Q: Which surface of the target does this antibody Fv cover? The target is an HMA domain-containing protein from Pseudomonadota.

Target sequence: MSAATVHTFQVEGMTCQHCVKAVTEAVKAVDASAEVKVQLSSGVVQVTSAQSDDALIIAIAEAGYGAGLA

Starting binder: VH: QVQLVQSGAEVKKPGASVKVSCKASGYTFTIFPIHWVRQAPGQGLEWMGRIRPSPGATKYAPRLQDRVTMTRDTSTSTVYMELSSLRSEDTAVYYCARIELSGRWGTMSLAYWGQGTTVTVSS VL: DVVMTQSPLSLPVTLGQPASISCKSSQSVLNGDTTNNLNWFQQRPGQSPRRLIYKASTRASGVPDRFSGSGSGTDFTLKISRVEAEDVGVYYCMQSYEFPLTFGQGTRLEIK

A model of the two together, with the target as the first chain:
Amino acid sequence: MSAATVHTFQVEGMTCQHCVKAVTEAVKAVDASAEVKVQLSSGVVQVTSAQSDDALIIAIAEAGYGAGLA
Amino acid sequence: QVQLVQSGAEVKKPGASVKVSCKASGYTFTIFPIHWVRQAPGQGLEWMGRIRPSPGATKYAPRLQDRVTMTRDTSTSTVYMELSSLRSEDTAVYYCARIELSGRWGTMSLAYWGQGTTVTVSS
Amino acid sequence: DVVMTQSPLSLPVTLGQPASISCKSSQSVLNGDTTNNLNWFQQRPGQSPRRLIYKASTRASGVPDRFSGSGSGTDFTLKISRVEAEDVGVYYCMQSYEFPLTFGQGTRLEIK
């Protein structure tokens, strides 16, 4: 138990690199060691973190973006 | 059912501190931030800050950051808001509130509210 | 801070007639051309606030369909198609675009 796992989310409203930065910073505010990989064209975000799916979704929501499991 | 149940009314003198509790039930406490919002008599709503129960990280309104402290006790599923150096203008009803996860989507919208705690600051 | 400005601040309405409340933000609360971070709350006398609308136009569960929200970016409207006696109270808009979260001043709806 337990190591970081890869979470895959669909994120609404990411249309630019500024949006990508905001989502990345929001995730890192919950887990500073998280790795965040964004596919801007699809809105898919992969997060490597030991945090739960729900904690990460809420972090992205605090940045103003809707998020859910892909 | 999500419920947020707050501690009872308080009467304080200027210069004192007050600590209001908000006990959460009906969901996994550690996942959701709890926000605090206050309302002075006859006035509008003012956001005070929020706490994430895990790991206890806080964000405070800049106007209050020198005087407000939010903490939690995960064993009792309770958050606390403490406001120090009380003034008469701190007389208000203090609410805790929680966001919603609707299906698999999170939104930053205060969906669930406590019943409110009246704090009166008077000489 | 994003400043939220409501108008009118006082709204007397005849039962059964429509009501409309404006909320304007000092900057856009729209993310990515799709998500308006704008919320509406109702506070009946002596009660806690109750969420009515989120994402500008999505009605919360249990909210009657006579309530609707519209607008985008900086200009938002809450409409009540036919005001009922239970609608008496104060209505607040709130932006959830950035911290600190900020509310409009409130609109007091009264039956005249």

A: It covers a helical face carrying D54, I58 and E62, the strand from A67 to L69, and loops around E12 and G64. The patch mixes acidic side chains, hydrophobic surface and exposed backbone. Binder residues take H: for the heavy chain or L: for the light, target residues have no prefix, and numbering is sequential along each chain. All structures and outcomes here are computed predictions about the interface, not measurements.

Q: How's binding affected by L:N31R?

A: Positively, in the prediction, so this mutant becomes the current lead. The asparagine in CDR-L1 hydrogen-bonds to the G64 backbone and rests against Y65. Arginine lies along G13, G64 and Y65 and bonds to the backbone of A63. Its length probably lets it cover more of these loops while still donating a hydrogen bond.

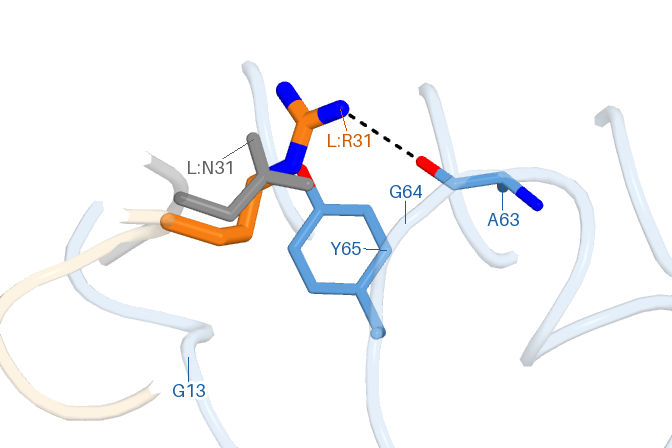
L:N31R beside G13, A63, G64 and Y65, with the old side chain gray, the new one orange and target residues blue. Dashes in these pictures mark polar contacts in a single prediction; the text counts only contacts that most of the models share.

Q: Is H:M108L tolerated without loss of affinity?

A: Yes, and predicted affinity even improves, so it is carried forward. Both side chains at this CDR-H3 position lean on E62, and with leucine, H:P33 meets E62 too. The shorter, less flexible leucine may fit more snugly beside the glutamate.

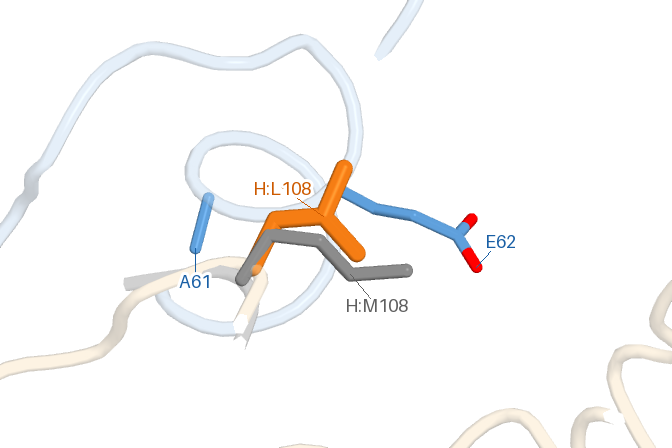
H:M108L with target residues A61 and E62.

Q: Is L:G32Q expected to increase affinity for the target?

A: No, a decrease is expected, and the glycine stays. In the current lead, this CDR-L1 residue only grazes G13 and T15. Glutamine makes fuller contact with G13, but H:P33 comes away from E62. A side chain here may nudge the binder out of position.

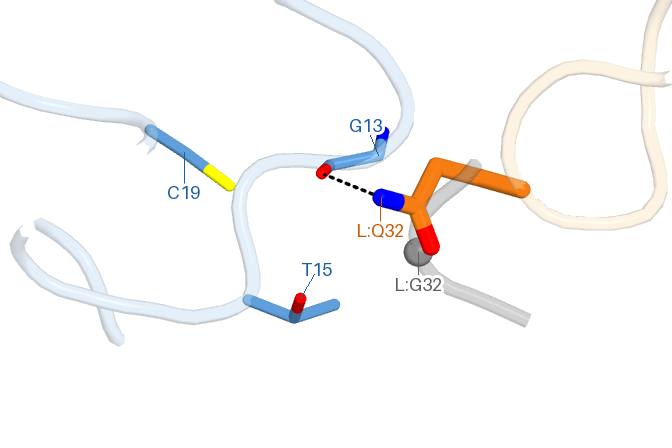
L:G32Q with target residues G13, T15 and C19.

Q: What's your verdict on H:G106A: a help, a hindrance, or neither?

A: A predicted help, and it joins the current lead. Either residue pairs its backbone with that of A67, but with alanine, H:R104 also pairs with the L69 backbone. The methyl group plausibly steadies CDR-H3 along the target strand. The gain comes despite losses elsewhere, including the salt bridge from H:R52 to E62.

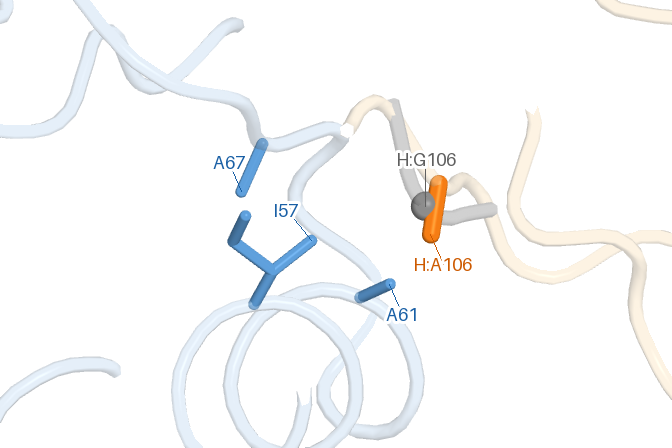
H:G106A with target residues I57, A61 and A67.

Q: Does H:L108Y leave binding better or worse than in the current lead?

A: Worse, as modelled, so leucine remains. Tyrosine keeps the contact with E62, adds a hydrogen bond to it and reaches A61. However, H:H35 loses its own hydrogen bond to E62, and H:P33 shifts from E62 to I58. The large ring seems to rearrange a site that suits leucine.

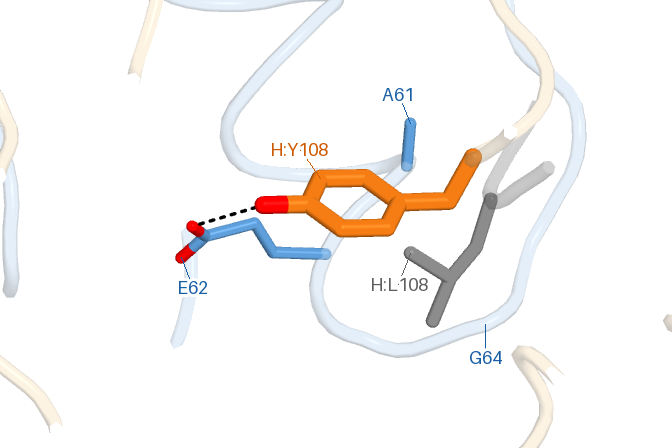
H:L108Y with target residues A61, E62 and G64.

Q: Would the H:R104E/H:W105M mutant be a stronger or a weaker candidate?

A: Much weaker, by prediction, and neither substitution is kept. At the CDR-H3 tip, arginine forms salt bridges with D53 and D54 and a backbone bond with L69. Glutamate gives these up and merely brushes A67 and G68. Methionine covers much the same stretch as tryptophan, gaining V11 and losing G68. Repulsion between glutamate and the aspartates is a plausible cause, though the substitutions' effects can't be separated.

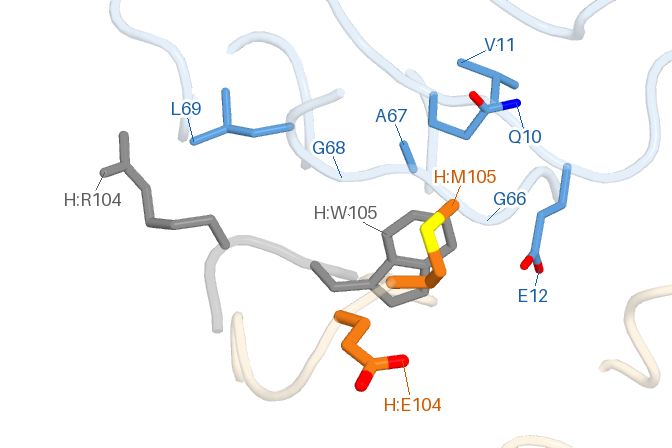
H:R104E/H:W105M with target residues Q10 to E12 and G66 to L69.

Q: How's binding affected by H:I31R/H:R104Y?

A: Very negatively, in the model, so the current lead stands. In CDR-H1, isoleucine lies against D54, A55 and I58, whereas arginine forms a salt bridge with D54 and leaves the others. Tyrosine still touches L69 but lacks the backbone bond and the bridges to D53 and D54. The new charge pair apparently can't offset the combined losses, which include the H:H35 bond to E62.

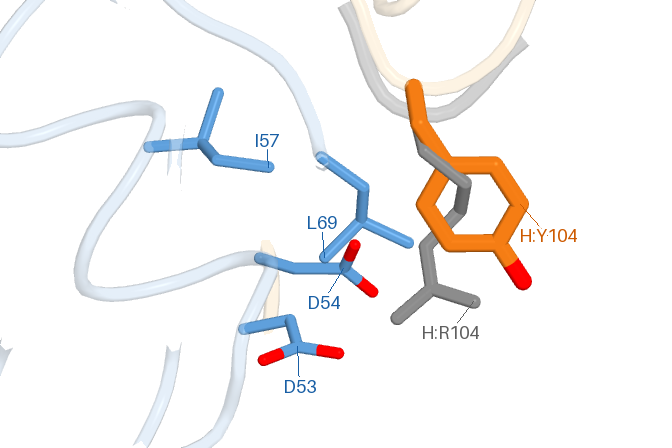
H:R104Y with target residues D53, D54, I57 and L69.

Q: Is H:H35D/H:T107H tolerated without loss of affinity?

A: No, predicted affinity falls sharply, and both are dropped. H:H35 in CDR-H1 hydrogen-bonds to E62, while H:T107 in CDR-H3 skims A61 and G66. Neither replacement holds a lasting contact with the target. Swapping a partner of E62 for a like charge is probably costly, although the bulkier histidine in CDR-H3 may contribute.

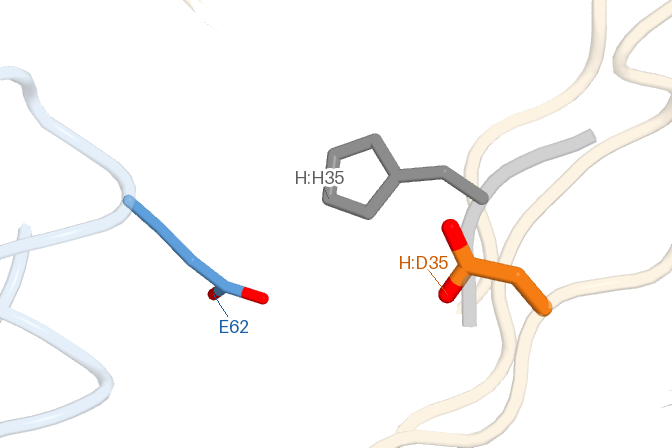
H:H35D with target residue E62.

Q: Is L:F99W expected to increase affinity?

A: No, essentially no change is expected, and the current lead keeps phenylalanine. Both rings at this CDR-L3 position sit at the fringe of E62, so the extra aromatic surface appears to go unused.

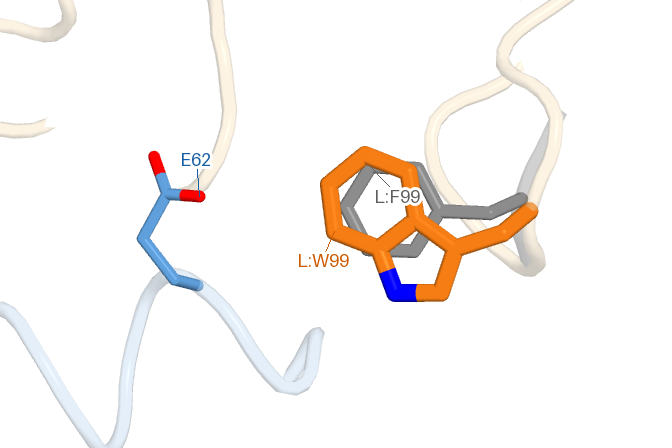
L:F99W with target residue E62.

Q: Is H:W105T a help, a hindrance, or neither?

A: Neither, really, in the prediction, so it isn't adopted. Tryptophan spreads over Q10, E12, G66, A67 and G68. Threonine retains only G68, and L:T34 loses its hydrogen bond to the G13 backbone. The contacts don't explain why this costs so little, but the result suggests that the broad ring is dispensable.

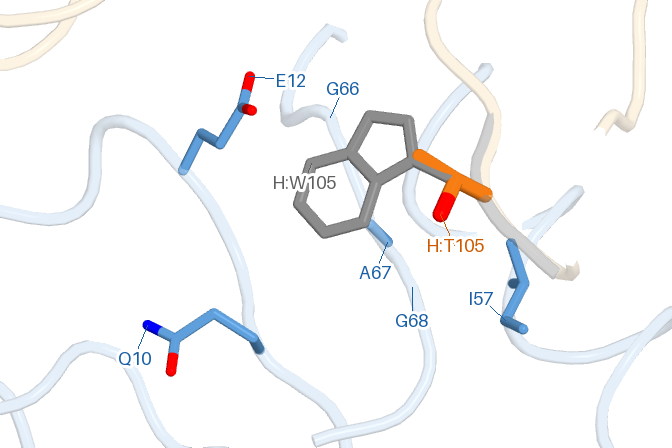
H:W105T with target residues Q10, E12, I57 and G66 to G68.

Q: Tell me whether H:P55N/H:R104G leaves binding better or worse.

A: Better, as computed, and this mutant becomes the current lead. The proline in CDR-H2 has no stable hold on the target, while asparagine hydrogen-bonds to the A29 backbone. Glycine surrenders arginine's salt bridges and its bond to L69, staying only lightly in touch with I57 and the strand. Meanwhile, H:I99 gains I58 and H:L108 gains G64. The new hydrogen bond, a resettled CDR-H3, or both could account for the improvement.

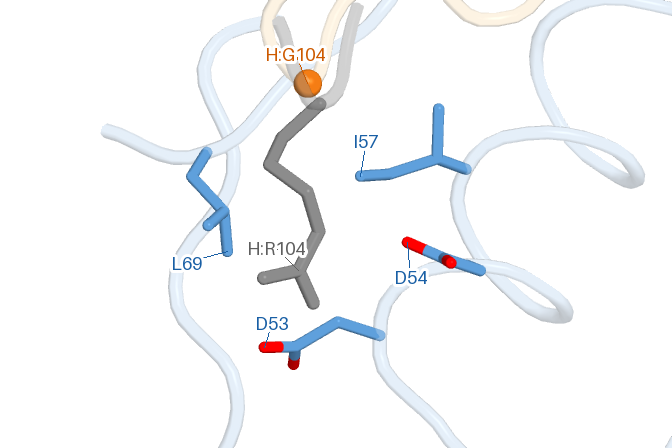
H:R104G with target residues D53, D54, I57 and L69.

Q: Would H:I31L/H:G104R make a stronger or a weaker candidate?

A: Neither; it is predicted to be about equivalent, and the current lead is unchanged. Arginine recovers the bridges to D53 and D54 and the backbone bond to L69. Leucine keeps D54 and A55 but loses I58, as does H:I99. Polar gains may be cancelling hydrophobic losses, or these salt bridges may simply be worth little.

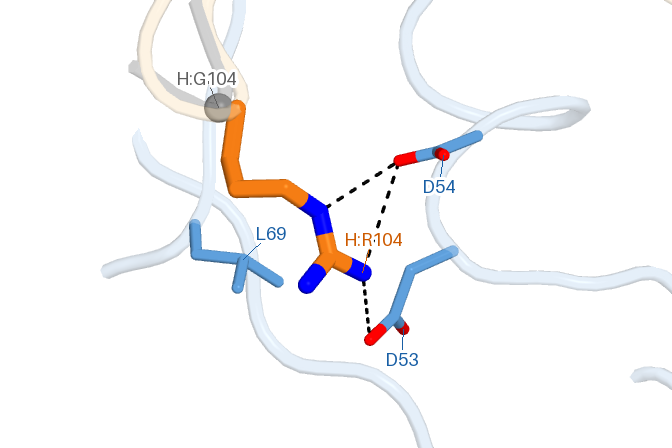
H:G104R with target residues D53, D54 and L69.

Q: How's binding affected by H:I31V/H:L108I?

A: Negatively, by a large predicted margin, so neither is carried forward. The shorter valine reaches D54 but no longer A55 or I58. Isoleucine stays on E62 and trades G64 for A61. Around E62, H:R50 gains a salt bridge, but H:H35 and H:I99 lose their hold. Both substitutions are chemically mild, which suggests that length or branching matters at one or both sites.

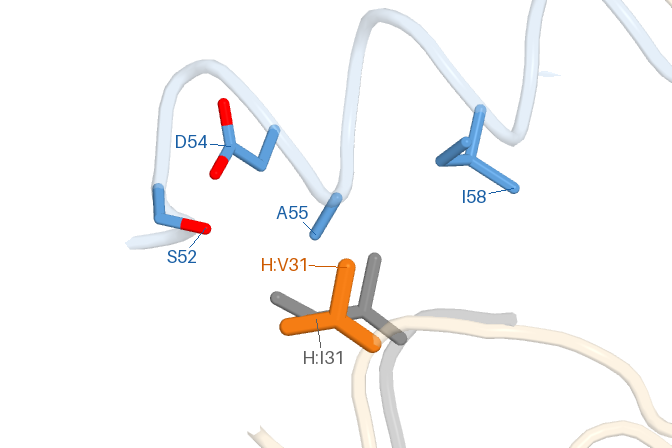
H:I31V with target residues S52, D54, A55 and I58.

Q: Is H:W105F/L:F99Y tolerated without loss of affinity?

A: Yes, modelled affinity even rises, and both enter the current lead. Phenylalanine preserves tryptophan's contacts apart from Q10. In CDR-L3, where the old ring hardly reaches E62, tyrosine hydrogen-bonds to its side chain and backbone. H:R50 also gains a salt bridge to E62, and H:G104 pairs with the L69 backbone. The added hydroxyl is an appealing explanation, but this mutant doesn't isolate it.

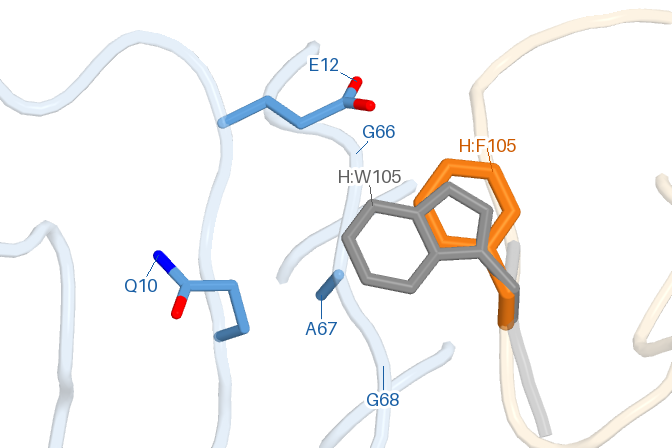
H:W105F with target residues Q10, E12 and G66 to G68.

Q: Is L:Y99L expected to increase affinity?

A: No, it is expected to stay about the same, and tyrosine is retained. Leucine makes no consistent target contact, so the tyrosine's hydrogen bonds to E62 vanish, along with the H:R50 salt bridge. That argues against crediting those bonds alone for the previous gain.

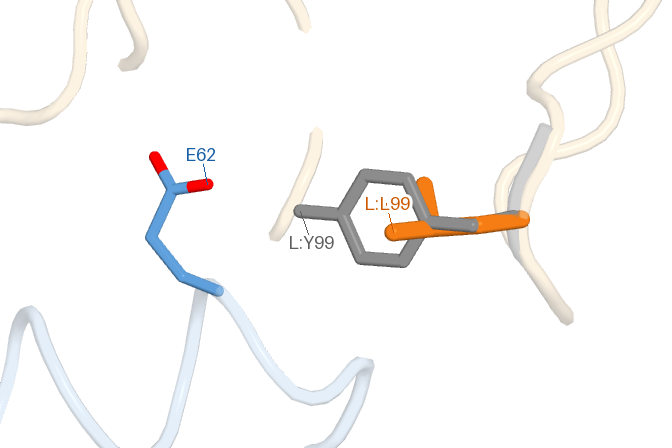
L:Y99L with target residue E62.

Q: What's your verdict on H:L101K/H:A106N: a help, a hindrance, or neither?

A: A major hindrance, by prediction, and both are left out. In CDR-H3, lysine keeps leucine's contact with D54 and adds a salt bridge. Asparagine presses against I57 but loses alanine's backbone bond to A67, while H:H35 and H:I99 let go of E62. The larger side chain may pry the loop off the strand, though lysine could share the blame.

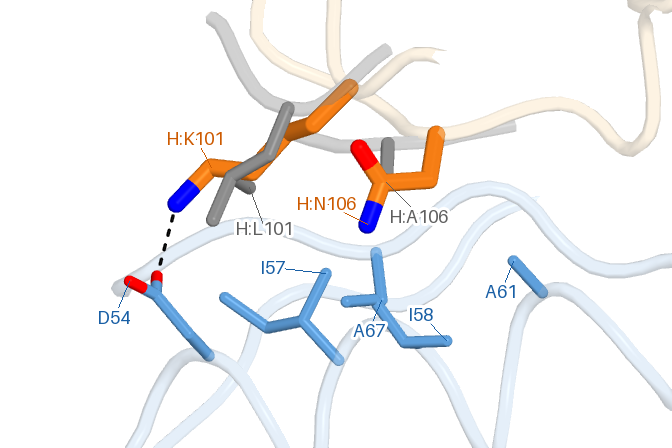
H:L101K/H:A106N with target residues D54, I57, I58, A61 and A67.

Q: Which design comes out best overall?

A: The one carrying H:P55N/H:R104G/H:W105F/H:G106A/H:M108L and L:N31R/L:F99Y. It is predicted to bind far better than the starting design, and its interface is modelled with confidence.

Its sequence: VH: QVQLVQSGAEVKKPGASVKVSCKASGYTFTIFPIHWVRQAPGQGLEWMGRIRPSNGATKYAPRLQDRVTMTRDTSTSTVYMELSSLRSEDTAVYYCARIELSGGFATLSLAYWGQGTTVTVSS VL: DVVMTQSPLSLPVTLGQPASISCKSSQSVLRGDTTNNLNWFQQRPGQSPRRLIYKASTRASGVPDRFSGSGSGTDFTLKISRVEAEDVGVYYCMQSYEYPLTFGQGTRLEIK

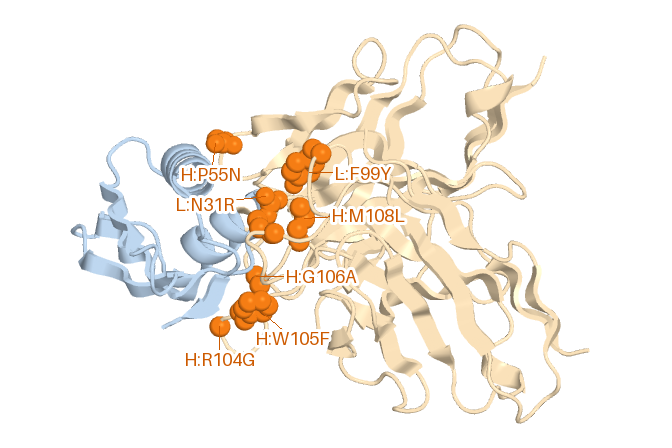
The whole final complex, with the target pale blue, the binder pale orange and side chains that differ from the start as orange spheres.

Q: What does this target want from a binder?

A: The predictions favor a close fit around the helix. E62 is central, with histidine at H:35 supplying a hydrogen bond and H:P33, H:I99 and H:L108 lying against it. Every mutant that falls far behind loses that bond, although each carries paired substitutions. At H:108, leucine does better than methionine or tyrosine. Hydrophobic residues at H:31, H:32 and H:101 cover D54, A55 and I58, with isoleucine the safest choice at H:31.

Along the strand, the predictions favor backbone pairing with A67 and L69, supported by alanine at H:106. Glycine or arginine can serve at H:104, and H:105 accepts an aromatic ring or threonine. Toward the edges, they favor arginine at L:31, glycine at L:32 and, at least alongside H:G104, asparagine at H:55. L:99 is permissive.

They argue against a bulky ring at H:108 and, less directly, against larger residues at H:106 or acidic ones facing D53, D54 or E62. Positive charge is no guarantee on this acidic surface either: mutants that add a salt bridge to D54 while losing hydrophobic contacts or backbone pairing show no predicted gain.